The target was a RICIN domain-containing protein from an unclassified Streptomyces.

Target sequence: MAGSPPDGVYLVRNDASGLYMELADANLGPNVPIVGAIASKLAGQQWEVTAFHDDDPTEAGDDNAYTIKSKVGDVYVGERASRRIPPRLGSRATPTAWIIEYVDEGTVRVRSPRSGDVFDLSGGDDGPEILLVEWNGRATQRWILEAV

Starting nanobody, numbered sequentially along the chain: QVQLVESGGGLVQAGGSLRLSCAASGNISGKIRMGWYRQTPGSQRELVATIGGRNLDDAGNTNYVDSVKGRFTISGDNAKNTVYLQMSSLKPEDTAVYYCNLAKYDVSSGDVYNYWGQGTQVTVSS

Backbone model:
């Protein structure tokens, strides 16, 4: 699959569960969990996904880098301040860069440029929180971007 | 460090036009994105328009919220490190404080730096 997702506002649906990426309780505080939740389509599940690009024509940089901002307010998807393993997603007041890349015709993975770990919604003992874990190719790590 | 200064706001009648300017100064090298947001009292800041890349003259790197498509145009002037928001067919619901935003991505560190201007008031009277 060539190309990158266009800038826009998206619902972000997990391919395994059908649950949507959500800012817990639409809470604008720092370190608020980012969770999978049943579709509400409200602002807490709407994300401004906006690319960086470099117009230097000589070499492509990391062309798939984005920030993911809540439509609720001025908070961004980042890594939660926590000692828990694996790391979890949380809200941050400052933006974090994420690599968004197609992994098949209809799904993306979302990858940390620092660690290479990806967004994973597997549930279980970790509850509804989205985790950062090593890429394993399973549907829990694949996401569908639905333009709002 | 980056500083952003907005200008061009004011009072205008419905159906009228305004042009906002945002002059950026400081360390603006690297992968950047600039844009305009707006905020009304009691609400959160909302996206209006973005223009990406170091070539601020390139209209092909623009994005708009649906409510302003066809009415607002974001553009840039690389020589002045300035972006503009041309607002036409203004409606009372466009009344807000308009903020300029610059985001800068440092590929080597993986860090993103985010800068906001002080805001400029736009008031559209009926």
């Amino acid at each position: 699959m060539a190309g990158s997702p266009p800038d826009g506002v998206y619902l972000v649906r997990n391919d395994a569960s059908g649950l949507y990426m959500e800012l817990a309780d639409a809470n604008l505080g720092p370190n608020v969990p980012i969770v999978g939740a049943i579709a509400s389509k409200l602002a807490g599940q709407q994300w401004e996904v906006t690319a960086f690009h470099d117009d230097d024509p000589t070499e492509a940089g990391d062309d798939n880098a984005y920030t993911i901002k809540s439509k609720v307010g001025d908070v961004y998807v980042g890594e939660r301040a926590s000692r828990r393993i694996p790391p979890r997603l949380g809200s941050r007041a400052t933006p974090t860069a994420w690599i968004i890349e197609y992994v098949d015709e209809g799904t993306v993975r979302v990858r940390s440029p620092r660690s290479g770990d990806v967004f994973d919604l597997s549930g279980g003992d970790d509850g509804p929180e989205i985790l950062l874990v090593e890429w394993n190719g399973r549907a829990t790590q694949r996401w569908i971007l639905e333009a709002v | 460090q980056v500083q952003l200064v907005e200008s061009g706001g004011g009072l205008v009648q419905a159906g009228g036009s305004l042009r906002l300017s945002c002059a950026a100064s400081g360390n603006i090298s690297g992968k950047i994105r600039m844009g305009w947001y707006r905020q009304t009292p009691g609400s959160q800041r909302e996206l209006v328009a973005t223009i990406g890349g170091r070539n601020l003259d390139d209209a092909g790197n623009t994005n708009y919220v649906d409510s302003v498509k066809g009415r607002f145009t974001i553009s840039g002037d690389n020589a002045k490190n300035t972006v503009y928001l041309q607002m036409s067919s203004l409606k009372p619901e466009d009344t807000a404080v308009y903020y300029c935003n610059l985001a800068k991505y440092d590929v080597s560190s993986g860090d993103v730096y985010n800068y906001w201007g002080q805001g400029t008031q736009v008031t559209v009277s009926s």

All structures and outcomes described here were computed, not measured.

## Round 1: position 105

The first substitution was tyrosine 105 to tryptophan, in the binder's CDR3 loop. The tyrosine rested against target Phe52, Ala65 and Ala97. Set against the starting design, the initial reference, the variant was a far weaker predicted binder and was discarded. It could not be placed reliably on the target, perhaps because the larger ring did not fit.

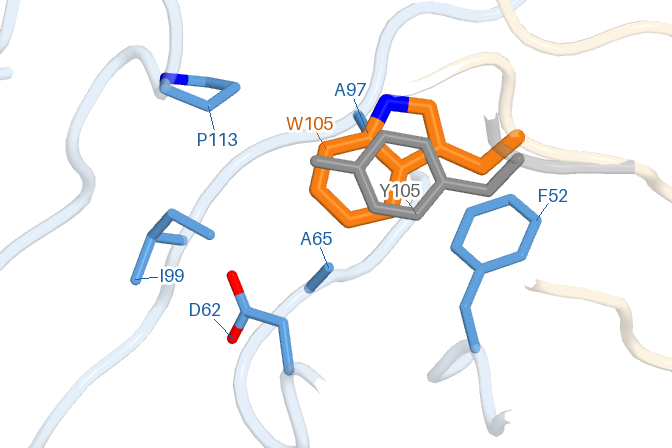
Tyrosine 105 (gray) to tryptophan (orange), with target residues including Phe52, Ala65 and Ala97 in blue. Throughout, dashed lines are the polar contacts of just the one model drawn; some don't hold up in repeat predictions, and the text doesn't count them.

## Round 2: position 111

Aspartate 111 to leucine replaced a CDR3 residue that formed a salt bridge with target Arg114. Predicted binding improved, and the variant became the reference. Leu111 made no consistent target contact. Elsewhere, binder Lys31 gained a salt bridge to target Asp54, while binder Asp58 approached the like-charged target Asp55. These mixed changes did not clearly explain the gain.

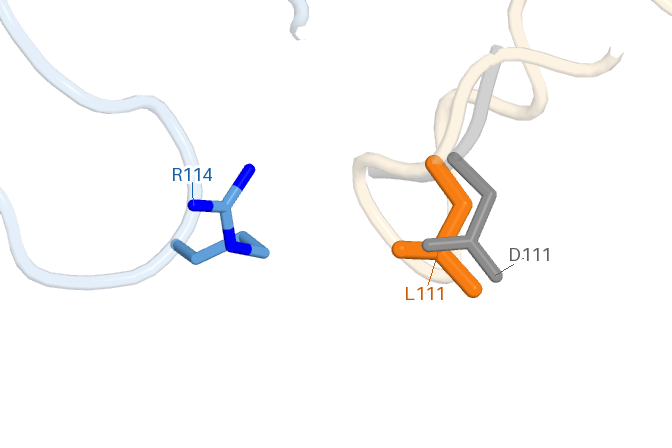
Aspartate 111 to leucine, beside target Arg114.

## Round 3: position 110

Glycine 110 to asparagine added a side chain where CDR3 grazed target Ala97, Pro113 and Arg114. It was predicted to be highly detrimental relative to the reference and was dropped. No dependable binding geometry emerged; the polar amide may have lacked suitable hydrogen-bond partners.

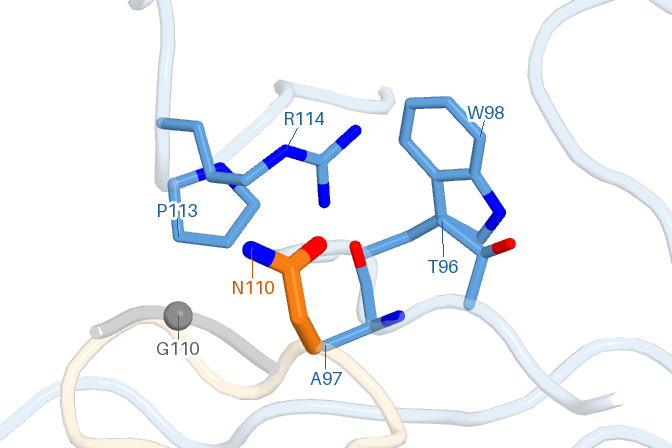
Glycine 110 to asparagine, overlaid on the earlier pose near target Ala97, Pro113 and Arg114.

## Round 4: position 31

Lysine 31 to tyrosine altered a CDR1 residue that lay against target Phe52 and Asp54, forming a salt bridge with the latter. The variant was modelled as a much weaker binder than the reference, which was retained. Its placement was uncertain, plausibly because it had lost a positive charge facing an acidic target loop.

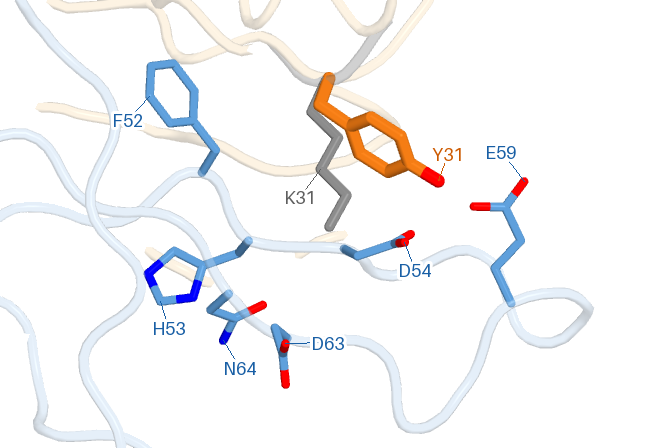
Lysine 31 to tyrosine, overlaid on the earlier pose near target Phe52, Asp54 and Asp63.

## Round 5: position 110

Glycine 110 to tyrosine revisited the CDR3 site bordering target Ala97, Pro113 and Arg114. Computed binding improved, and Tyr110 joined Leu111 in the reference. The tyrosine packed against target Pro113 and Arg114. Its aromatic face probably offered the proline ring and arginine side chain a broad surface that neither glycine nor asparagine could supply.

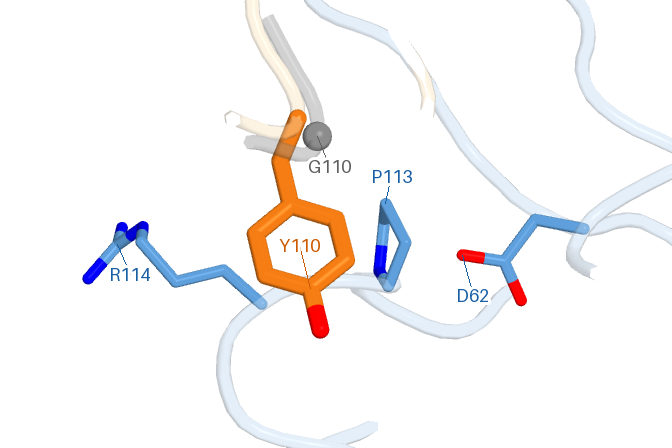
Glycine 110 to tyrosine, with target Asp62, Pro113 and Arg114.

## Round 6: position 33

Arginine 33 to glycine removed a CDR1 side chain that contacted target Thr50 and Phe52 and hydrogen-bonded to Thr67 and the Thr50 backbone. The substitution was predicted to be strongly detrimental, and the reference stood. Gly33 only brushed target Ala51 and Phe52, and binder Gln44 lost contact with target Val72. Lost packing and a more flexible backbone may both have contributed.

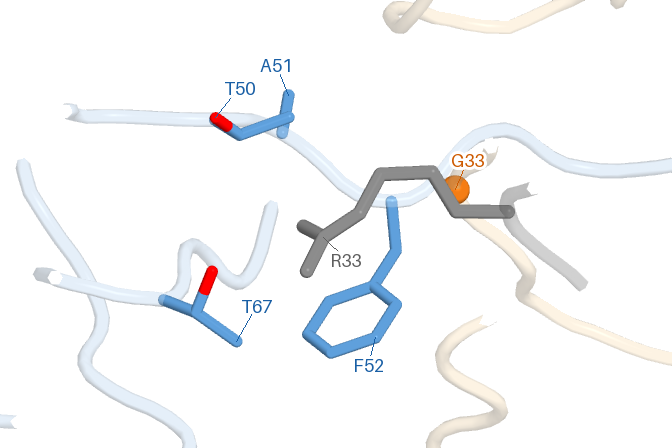
Arginine 33 to glycine, with target Thr50, Ala51, Phe52 and Thr67.

## Round 7: position 53

Glycine 53 to lysine changed a CDR2 residue in marginal contact with target His53 and Asp55. The variant was a weaker predicted binder than the reference and was not kept. Lys53 nevertheless formed a salt bridge with target Asp55, and new hydrogen bonds linked binder Gly30 to target Asp55 and binder Ile32 and Asn61 to target His53. Binder Lys31 lost its packing against target Phe52, but overall the contacts did not account for the decline.

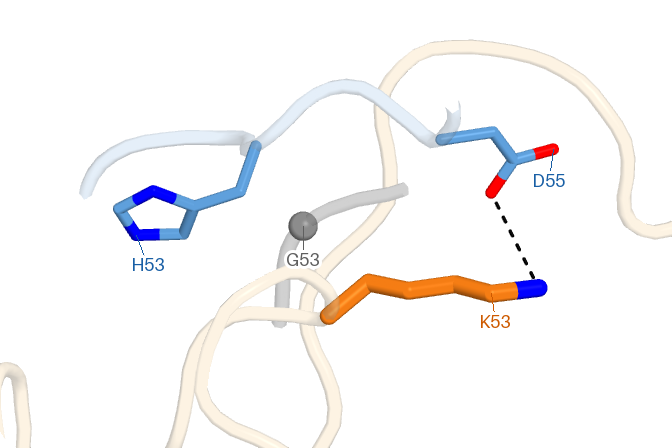
Glycine 53 to lysine, with target His53 and Asp55.

## Round 8: position 105

Tyrosine 105 to isoleucine replaced the CDR3 ring that met target Phe52, Ala65 and Ala97 and, in this reference, hydrogen-bonded to target Asp62. Predicted binding worsened sharply, so tyrosine stayed. Isoleucine kept only the Phe52 and Ala97 contacts. The binder shifted, gaining CDR3 backbone hydrogen bonds to target Pro95 and Ala97 but losing framework contacts with target Leu28, Glu48 and Val72. Together with the tryptophan result, this suggested a site matched to tyrosine's size and hydroxyl group.

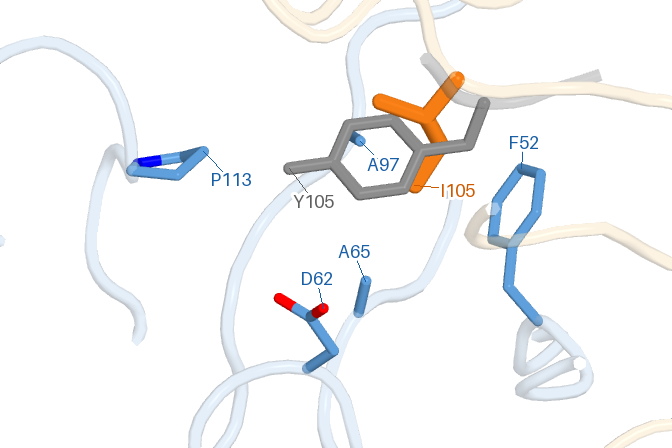
Tyrosine 105 to isoleucine, with target Phe52, Asp62, Ala65 and Ala97.

## Round 9: position 31

Lysine 31 to tyrosine was repeated, now with Tyr110 in the binder. Here the lysine touched target Phe52 and formed salt bridges with Asp54 and Asp63. The substitution was again predicted to be very detrimental relative to the reference and was rejected. The complex had no well-defined arrangement, possibly because neutral tyrosine could not replace the charge pairing.

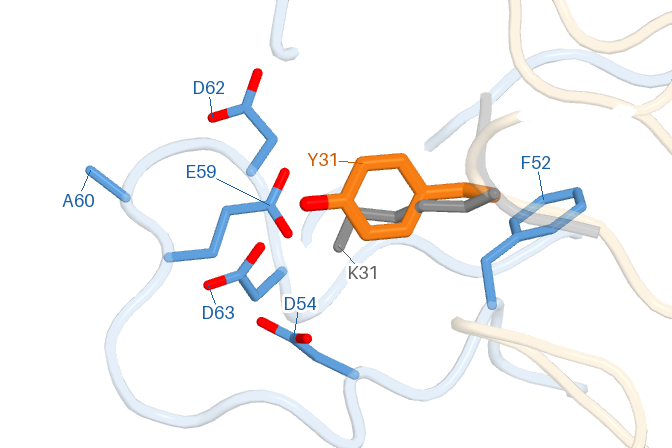
Lysine 31 to tyrosine, overlaid on the earlier pose near target Phe52, Asp54, Asp62 and Asp63.

## Round 10: position 33

Arginine 33 to serine shortened the CDR1 side chain that reached target Thr50, Phe52 and Thr67. The variant was modelled as a roughly equivalent binder, leaving the reference unchanged. Ser33 retained contact with Phe52 but lost the arginine's hydrogen bonds, which thus appeared dispensable. Among other adjustments, binder Ile32 gained a backbone hydrogen bond to target His53. Unlike glycine, serine may have preserved enough packing and backbone rigidity.

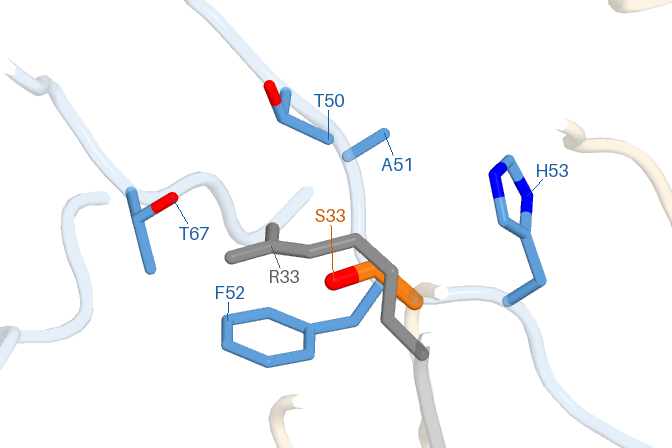
Arginine 33 to serine, with target Thr50, Phe52, His53 and Thr67.

## Round 11: position 33

Arginine 33 to histidine replaced the same residue facing target Thr50, Phe52 and Thr67. Predicted binding improved, and His33 entered the reference. The histidine lay against target Thr50, Ala51, Phe52 and Thr67 and kept a hydrogen bond to Thr67. Binder Asn63 and Val112 gained contacts, while Lys31 and Gln44 lost some. A compact polar ring probably fitted this target strand surface more closely than a long arginine or a small serine.

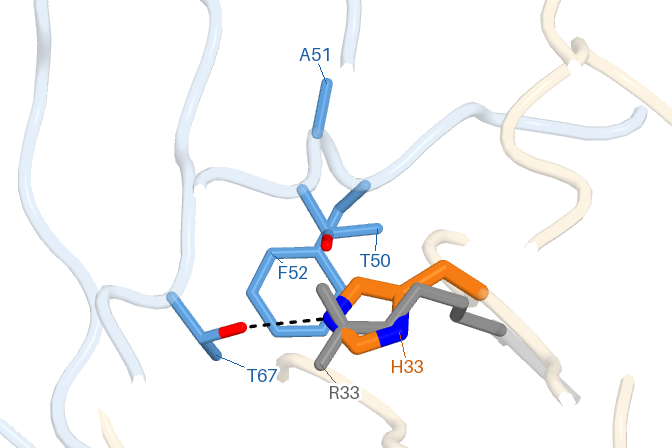
Arginine 33 to histidine, with target Thr50, Ala51, Phe52 and Thr67.

## Round 12: position 54

Arginine 54 to threonine exchanged a CDR2 residue that rested on target Asp54. It was predicted to be about neutral relative to the reference and was not adopted. The threonine touched target Asp55 instead, suggesting that positive charge mattered little at this binder position.

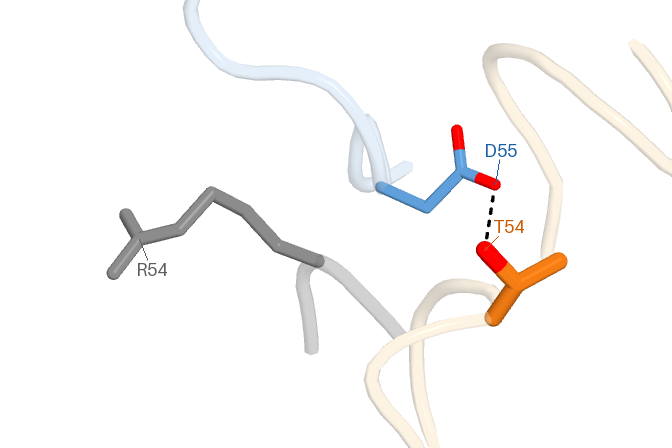
Arginine 54 to threonine near target Asp55, with the earlier binder overlaid on the new pose.

## Round 13: position 52

Glycine 52 to lysine placed a long side chain where CDR2 skimmed target Asp7, Ala51 and His53. The variant was a far weaker predicted binder than the reference and was discarded. No reliable placement was found, perhaps because the site left too little room for lysine.

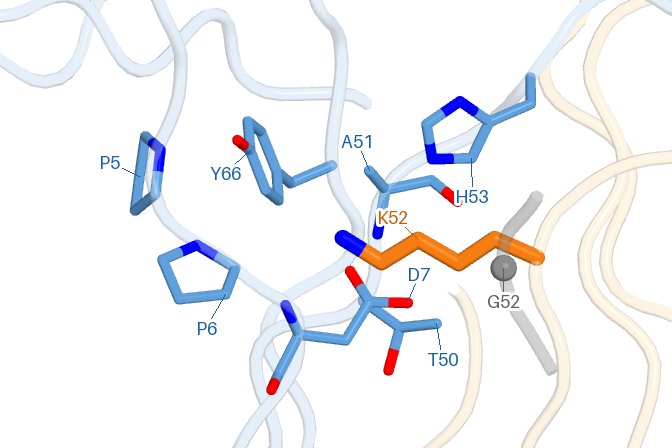
Glycine 52 to lysine, overlaid on the earlier pose near target Asp7, Ala51 and His53.

## Round 14: position 55

Asparagine 55 to histidine altered a CDR2 residue that scarcely reached target Asp55. Computed binding held, and the reference was kept. The histidine packed against that aspartate, but the added contact apparently contributed little.

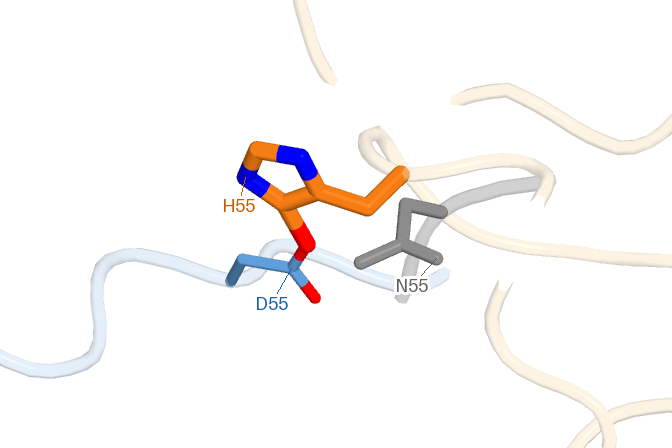
Asparagine 55 to histidine, beside target Asp55.

## Round 15: position 31

Lysine 31 to tryptophan replaced the CDR1 side chain that packed and paired its charge with target Asp54. It was predicted to be severely detrimental relative to the reference and was dropped. As with tyrosine, the binding geometry was unresolved, consistent with the acidic loop preferring a flexible cation to a bulky neutral ring.

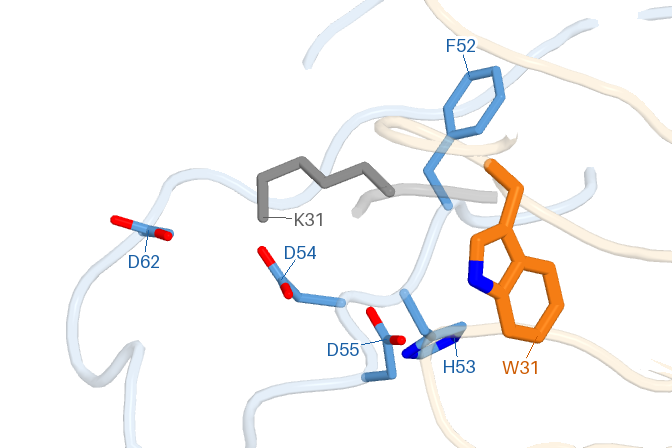
Lysine 31 to tryptophan, overlaid on the earlier pose near target Phe52, Asp54 and Asp55.

## Final design and target preferences

The best design combined aspartate 111 to leucine, glycine 110 to tyrosine and arginine 33 to histidine. It was predicted to bind far better than the starting nanobody, with a confidently modelled interface.

Final sequence: QVQLVESGGGLVQAGGSLRLSCAASGNISGKIHMGWYRQTPGSQRELVATIGGRNLDDAGNTNYVDSVKGRFTISGDNAKNTVYLQMSSLKPEDTAVYYCNLAKYDVSSYLVYNYWGQGTQVTVSS

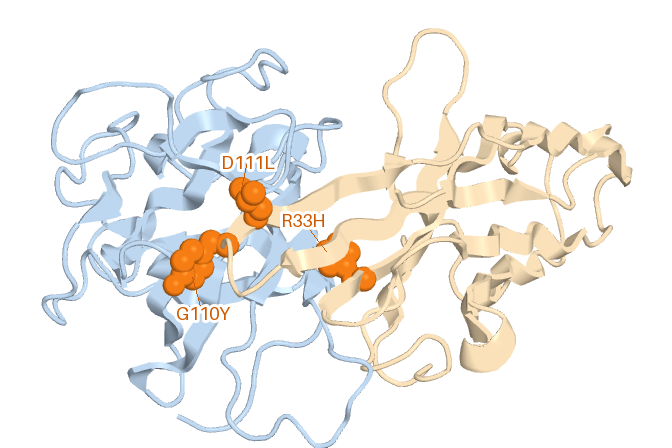
The final complex, with the target pale blue, the binder pale orange and the substituted side chains as orange spheres.

The predictions favored surrounding target Phe52 with binder His33, Ala103, Tyr105 and Val112. Among the residues tried, position 33 did best with a compact hydrogen-bonding ring, and position 105 with tyrosine. Around this core, they favored positively charged Lys31 opposite target Asp54, aromatic Tyr110 against target Pro113 and Arg114, and leucine over aspartate at binder position 111. Framework Tyr37 hydrogen-bonded to target Glu48 and framework Arg45 paired with target Asp74, although neither was varied.

The predictions argued against aromatic rings at binder position 31, glycine at 33, lysine at 52 or 53, tryptophan or isoleucine at 105, and asparagine at 110. Salt bridges alone were a poor guide: predicted binding fell when one was added at position 53 and rose when one was removed at position 111.